Biochemist: The target is a GNAT family acetyltransferase from Bacteroidota, possibly one domain of the protein, and the design is a 65-residue minibinder.

Target: MENIHFKIAETAQDFEDGKKLFEEYAASLYFDLGFQGFKNELAAISLQYQPPEGALLICIYNKEAVGCAGIRKLSENTAELKRLYVKPAFRRLKIGKELLALAIDTAKKLHYQYIRLDTVPGQEKAQELYHHLGFYTIDAYRHNPIAGTIYMEKKLID

Starting binder: SARERRRRNLIEDAMNEIRQYASDLRKAGSPEQRRLIASEEIFDDLVKRLAPILEALEEEIAKEQ

Co-folded model of the target and the binder:
């Protein structure tokens, strides 16, 4: 992929690109993200997704931000993966798999022992990928009113 | 016990929501960003998100009776 590259958001423009991708992610869902504090998350995106506690991964294709994945601190030893999204037009390029792999590696480099996520019905492709990468199902660790939500965890330290 | 773990998870969930808000407010770099994060709208949203967690905790405590 000659014109595809990945970066960790650092500049104000990077975080604006991430904010737009987060908004596209939210618009693609059949439910509202208010229960997760999405309004505050957008307002504070550069604070929540910045080293050393977090990171925002951006995929650039021909100078356009086309995908993202967020890593946020959940607790001292555990990171949370949020907002894994790729624009529909770019989904056949395996960008989502690469973003997830980079997110896992980034969480390791930030010294987390675990990474967690929640996933709702209708995201079966992502769920298959999570299983493939060694995520296992755990008890709920946060409120999610969407029926059928699955909570998953991966150990980052052998 | 599973019940004790459920209670701890609910308490930790609520604490994490509050910690995130406090962290955002401490890290805000501009007066405008601080005003936005400290706004009544954002704080009311936090309170509304805490309500179902506290309800679940009350239910877990009631089961011990």
């Amino acid at each position: 992929m000659e014109n595809i590259h990945f970066k960790i958001a650092e500049t104000a423009q990077d975080f604006e690109d991430g904010k737009k991708l987060f908004e596209e992610y939210a618009a693609s869902l059949y439910f509202d993200l208010g229960f997760q504090g999405f309004k505050n998350e957008l307002a504070a995106i550069s604070l929540q997704y910045q080293p050393p506690e977090g990171a925002l991964l951006i995929c650039i294709y021909n100078k356009e931000a086309v995908g993202c994945a967020g890593i946020r601190k959940l607790s001292e030893n555990t990171a949370e993966l949020k907002r894994l999204y790729v624009k529909p037009a770019f989904r056949r390029l395996k960008i989502g798999k690469e973003l997830l792999a980079l997110a896992i590696d980034t969480a390791k480099k930030l010294h987390y022992q675990y990474i967690r996520l929640d996933t709702v019905p209708g995201q079966e492709k992502a769920q298959e990928l999570y299983h493939h990468l060694g995520f296992y199902t755990i008890d709920a660790y946060r409120h999610n009113p969407i029926a059928g939500t699955i909570y998953m965890e991966k150990k980052l330290i052998d | 016990s599973a019940r004790e773990r459920r209670r701890r998870n609910l308490i930790e969930d609520a604490m994490n929501e509050i910690r995130q808000y406090a962290s955002d407010l401490r890290k805000a770099g501009s007066p405008e960003q601080r005003r936005l994060i400290a706004s009544e709208e954002i704080f009311d949203d936090l309170v509304k998100r805490l309500a179902p967690i506290l309800e679940a905790l009350e239910e877990e405590i009631a089961k011990e009776q």

Where does it sit?

Structural biologist: Its three helices lie against the target's helical stretch from K39 to Q48, the preceding G34 to G37 loop, and another loop carrying R142 and H143. Every structure here is predicted, and every binding outcome is inferred from those models, not measured.

Biochemist: What does D45E do? That aspartate, in the binder's third helix, only grazes target G34 and G37.

Structural biologist: It is predicted to strengthen binding and becomes the current lead. E45 packs against target G37 and K39 and hydrogen-bonds to the backbone of F38, K39 and N40. The extra methylene probably brings the carboxylate within reach of those amides.

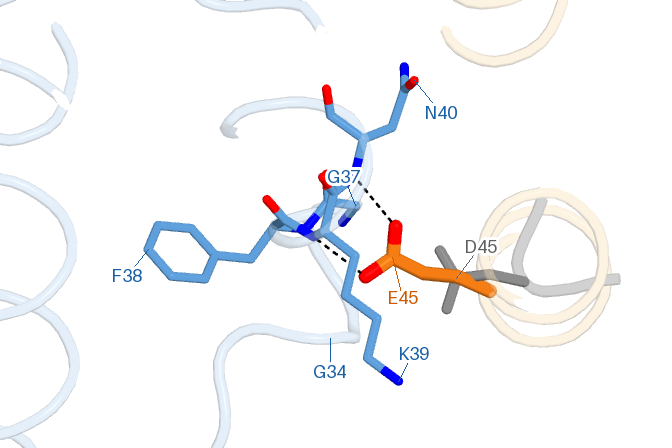
D45E beside target G37, F38, K39 and N40, with the old side chain gray, the new one orange and target residues blue. The close-ups each come from a single predicted structure, whose polar contacts are dashed; the discussion ignores those that don't recur across predictions.

Biochemist: And K27G? This first-helix lysine rests on target L47 and forms a salt bridge with E53.

Structural biologist: It ranks far worse, with no reliable binding pose. Glycine offers neither packing nor charge, and may loosen the helix.

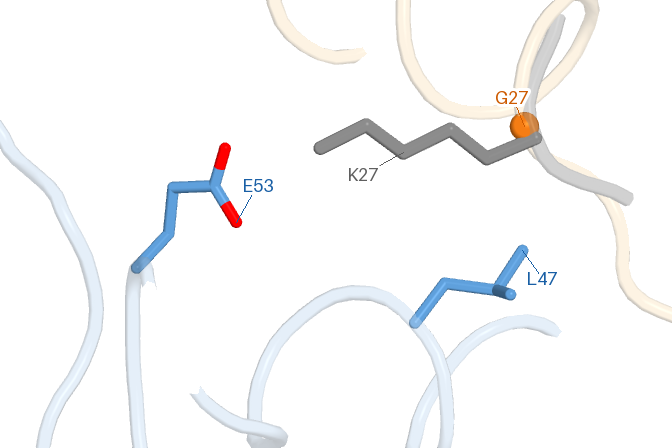
K27G overlaid on the lead's pose, near target L47 and E53.

Biochemist: What about N16W, K27Y, E45D and I53H together? Binder N16 brushes target L74 and I53 lies against H143, while K27 and E45 make the contacts just described.

Structural biologist: That is a much poorer predicted binder. W16 gains packing on target R72, L74 and R142, and H53 still meets H143, but Y27 loses the salt bridge and D45 the backbone hydrogen bonds. Reversing the earlier gain probably contributes, though the blame cannot be divided.

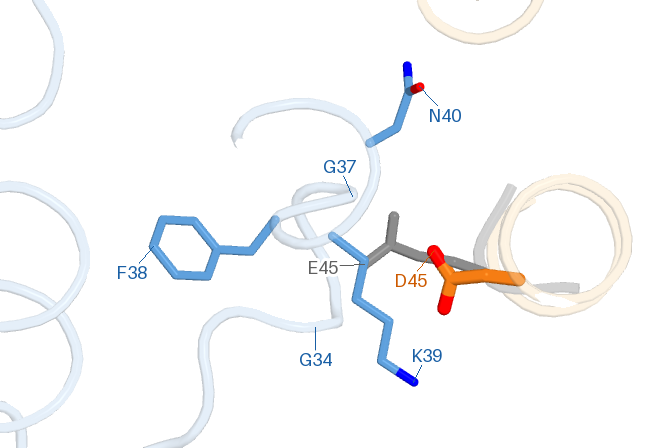
E45D beside target G37, F38, K39 and N40.

Biochemist: Suppose we combine Y21L, D24Y, E41K and E45Q. Binder Y21 skims target N40, D24 hydrogen-bonds to N40 and Q48, E41 pairs with K39, and E45 holds the backbone.

Structural biologist: The variant ranks far worse and has no dependable placement. Removing three carboxylates and putting a lysine near target K39 could disrupt this polar patch, but no mutation is isolated.

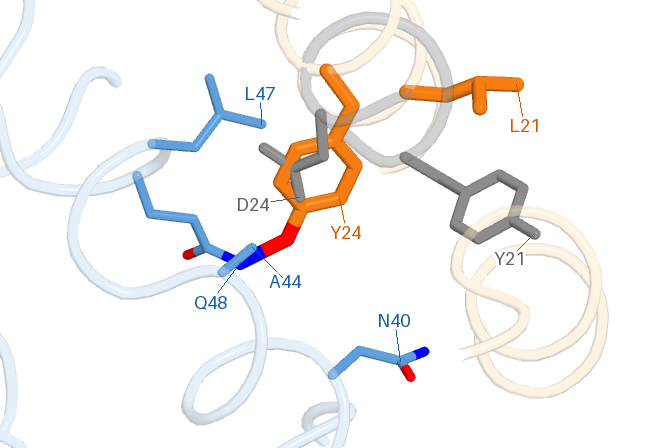
D24Y and Y21L near target N40, A44, L47 and Q48.

Biochemist: How does K27W fare, replacing the lysine that meets target L47 and E53?

Structural biologist: It is predicted to weaken binding greatly, leaving the pose uncertain. Since glycine, tryptophan and the tyrosine-containing variant all fare badly, lysine's slender stem and positive tip seem to matter more than bulk.

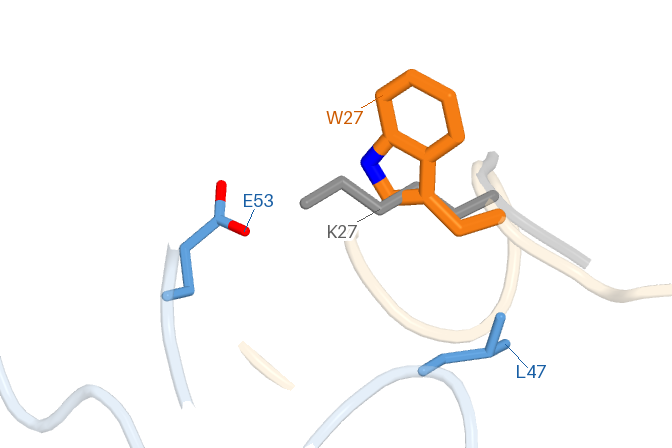
K27W superimposed on the lead's pose, near target L47 and E53.

Biochemist: And L36E, in the second helix, where leucine sits against target A43?

Structural biologist: It ranks about the same, so the current lead stays. Glutamate still packs on A43, suggesting that its methylenes suffice for this small contact.

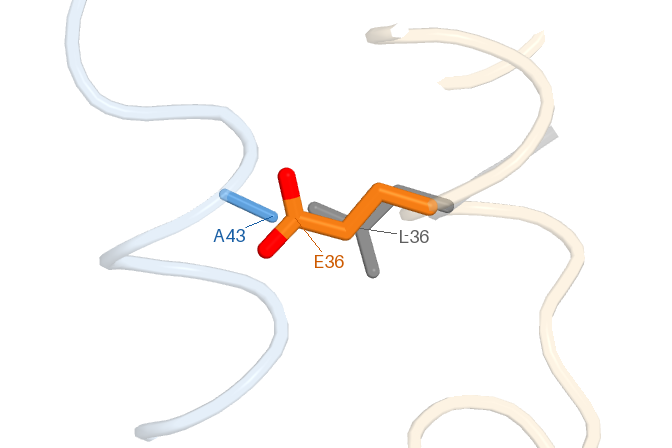
L36E beside target A43.

Biochemist: Take N16D, E17R, E45Q and R49Y. Binder N16 grazes target L74, E17 pairs with R142, and E45 grips the F38 to N40 backbone. R49 lies on F35 and Q36 and hydrogen-bonds to the backbone of F35 and H143, near the like-charged R142.

Structural biologist: This ranks far worse, and no convincing pose emerges. R17 may repel target R142, and neutral Q45 may hold the backbone less well, but their effects are entangled with the others.

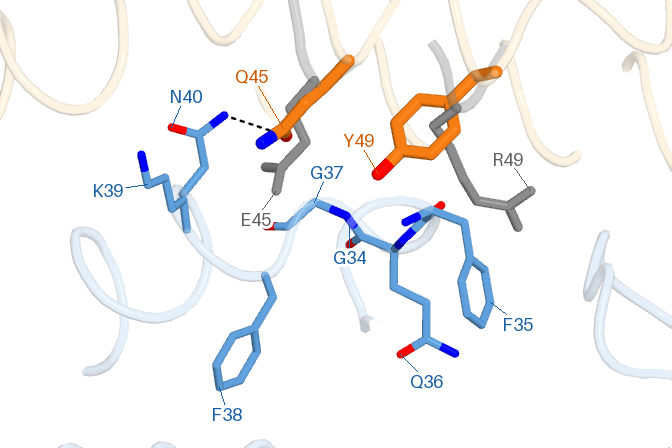
R49Y and E45Q along the target's G34 to N40 stretch.

Biochemist: What happens with D13S? This first-helix aspartate packs against target R142 and hydrogen-bonds to the H143 backbone.

Structural biologist: It is a poorer predicted binder. Serine only brushes H143, and binder E17 and P52 lose their contacts with R142 and H143 respectively. The longer, charged aspartate probably helps anchor this loop.

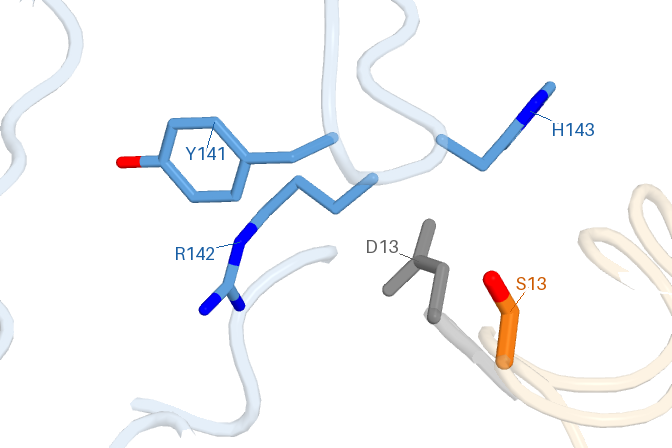
D13S near target Y141, R142 and H143.

Biochemist: And I37L? The isoleucine, in the second helix, lightly touches target N40, A43, A44 and L47.

Structural biologist: It ranks far worse. Leucine packs on A43 and A44, while binder Q33 loses its hydrogen bond to the A43 backbone. Different branching may shift the helix, although the contacts hardly explain so large a drop.

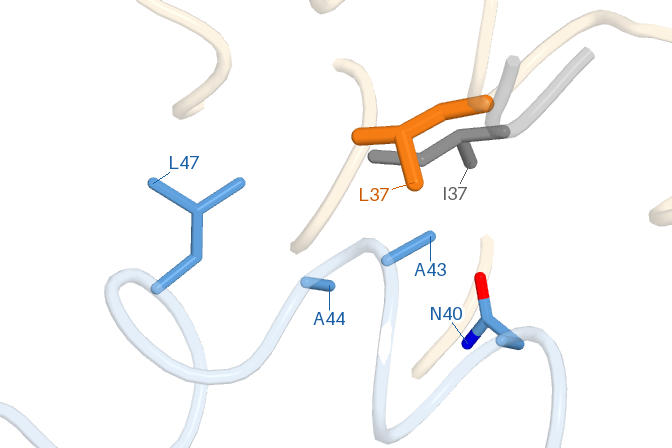
I37L facing target N40, A43, A44 and L47.

Biochemist: What about E41I alone? That third-helix glutamate lies along target K39 and forms a salt bridge with it.

Structural biologist: It is predicted to weaken binding sharply, with no trustworthy pose. Isoleucine cannot pair with lysine, so the lost charge is a plausible cause.

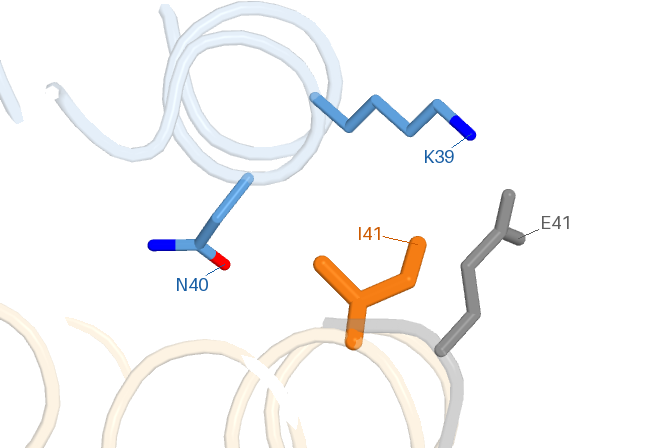
E41I near target K39 and N40.

Biochemist: And E12T, where the first helix just reaches target S75?

Structural biologist: It ranks worse. Threonine makes no lasting contact, and binder E17 and P52 again let go of the R142 loop. Threonine is less favorable in helices, so the effect may be indirect.

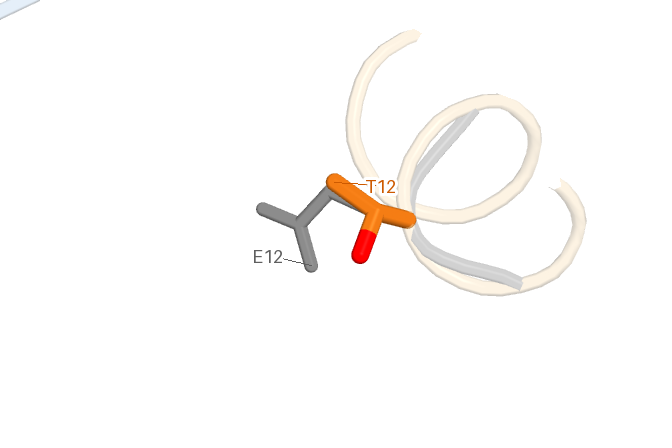
E12T, with the old binder overlaid on the new pose and no target residue near enough to draw.

Biochemist: Consider R3H, L36E, R49N and A62E. Binder R3 and A62 have no stable target contacts, L36 meets A43, and R49 sits on the F35 loop, close to R142.

Structural biologist: This is a better predicted binder, and all four enter the current lead. N49 hydrogen-bonds to the target's G34 backbone and packs on F35, E36 adds a salt bridge to K19, and H3 and E62 stay clear. Binder N9, L10 and D13 gain packing on the R142 loop, although the E17 and K27 salt bridges disappear. Relieving repulsion between R49 and target R142 may help, but R49N is not isolated, and L36E alone makes no difference.

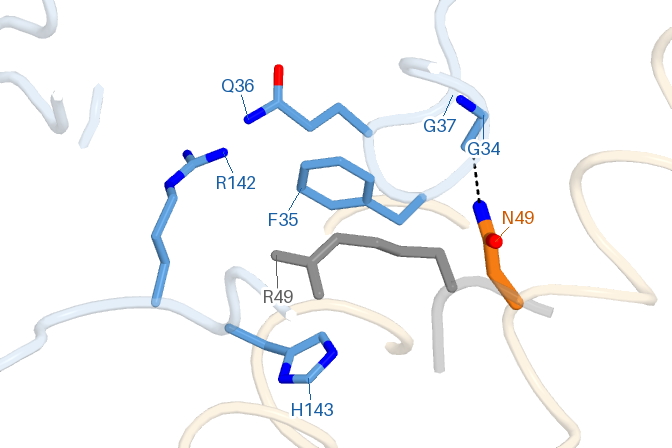
R49N near target G34, F35, R142 and H143.

Biochemist: What does E40A do? That third-helix glutamate has no persistent target contact.

Structural biologist: It ranks worse. Alanine makes none either, but binder N9 loses its hold on target A140 and R142, while D24, K27 and I53 regain packing. The binder seems to shift, for reasons the contacts leave unclear.

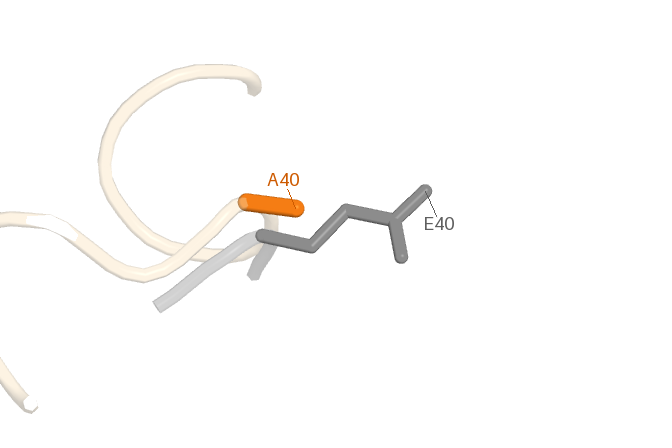
E40A, with no target residue close enough to show.

Biochemist: And P52D? In the current lead, this third-helix proline no longer touches the target consistently.

Structural biologist: It is predicted to strengthen binding and joins the current lead. Aspartate makes no steady contact, and binder D13 even loses its packing on target H143, so the contacts do not explain the gain. Removing a proline may regularize the helix.

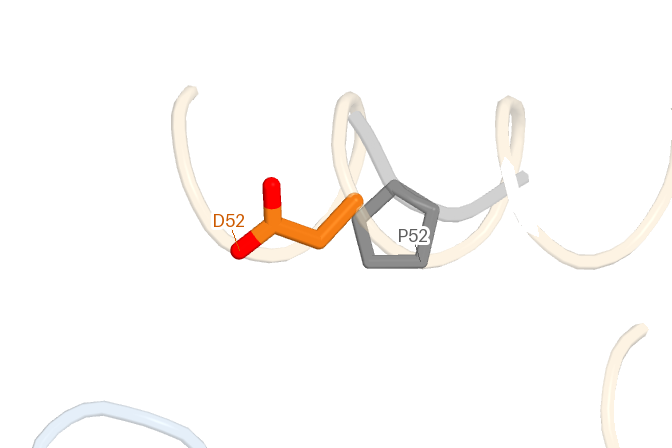
P52D, with no target residue within drawing range.

Biochemist: What about N9M, E36A, I37A and I42N? Binder N9 hydrogen-bonds to the target's A140 backbone and packs on Y141 and R142. E36 meets A43, I37 skims that same helix, and I42 rests on K39 and N40.

Structural biologist: The variant ranks far worse and lacks a credible pose. Methionine cannot reproduce asparagine's hydrogen bonding, and the other mutations remove nonpolar surface, so several losses may add up.

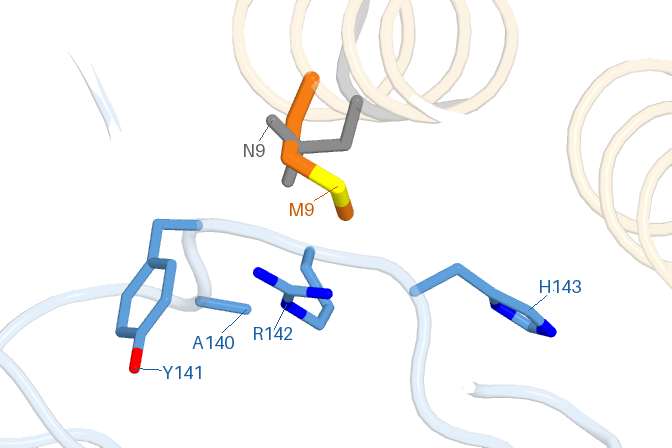
N9M beside target A140, Y141, R142 and H143.

Biochemist: And L10H, A28I, Q33Y and N49S? Binder L10 packs against target H143, and A28, in a loop, grazes L47. Q33 lies on L47 and hydrogen-bonds to S46 and the A43 backbone, while N49 holds G34 and F35.

Structural biologist: It is a far poorer predicted binder, with no well-defined placement. Tyrosine may not fit where glutamine does, and serine may fall short of target G34, but neither can be singled out.

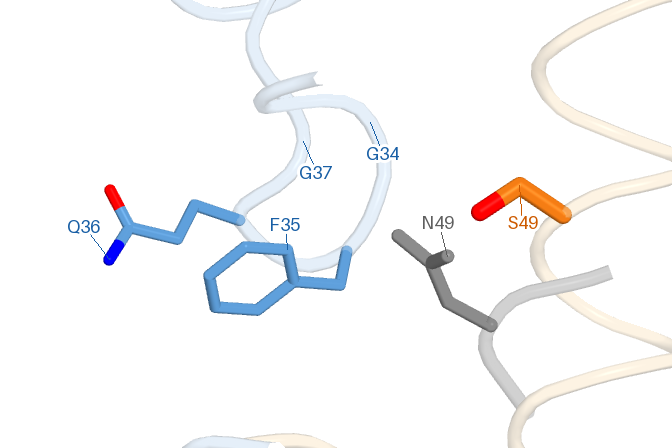
N49S laid over the lead's pose, near target G34, F35, Q36 and G37.

Biochemist: Which design is best overall?

Structural biologist: The one carrying R3H, L36E, D45E, R49N, P52D and A62E. It ranks far better than the start, with a confidently predicted interface.

Final binder: SAHERRRRNLIEDAMNEIRQYASDLRKAGSPEQRREIASEEIFDELVKNLADILEALEEEIEKEQ

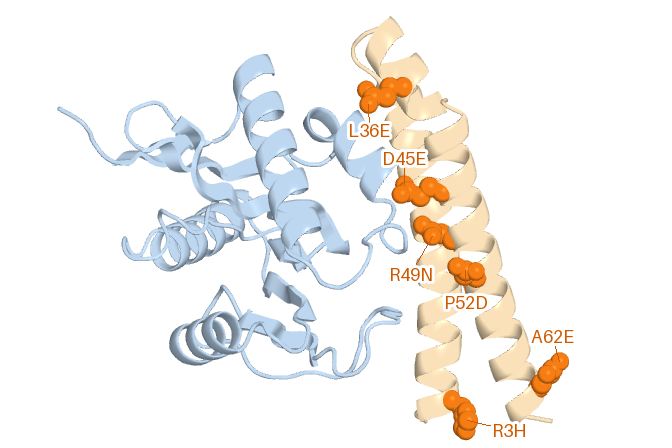
The final complex, with the target pale blue, the binder pale orange and the side chains changed from the start as orange spheres.

Biochemist: So what does this target want from a binder?

Structural biologist: The predictions favor polar side chains that reach its exposed backbone: glutamate rather than aspartate at binder position 45 for target F38 to N40, and aspartate rather than serine at 13 for H143. With less direct evidence, they favor asparagines at 9 and 49 for target A140 and G34, and binder D24 and Q33 for hydrogen bonds along the target's helix. Binder L10 and I42 supply nonpolar packing, and position 36 accepts leucine or glutamate.

They also favor keeping binder E12, K27, I37, E40 and E41, although none is a main contact in the final model, and aspartate over proline at 52. Avoid glycine or aromatics at 27, leucine at 37, stripping the acids at 13, 41 or 45, and probably positive charge beside target R142.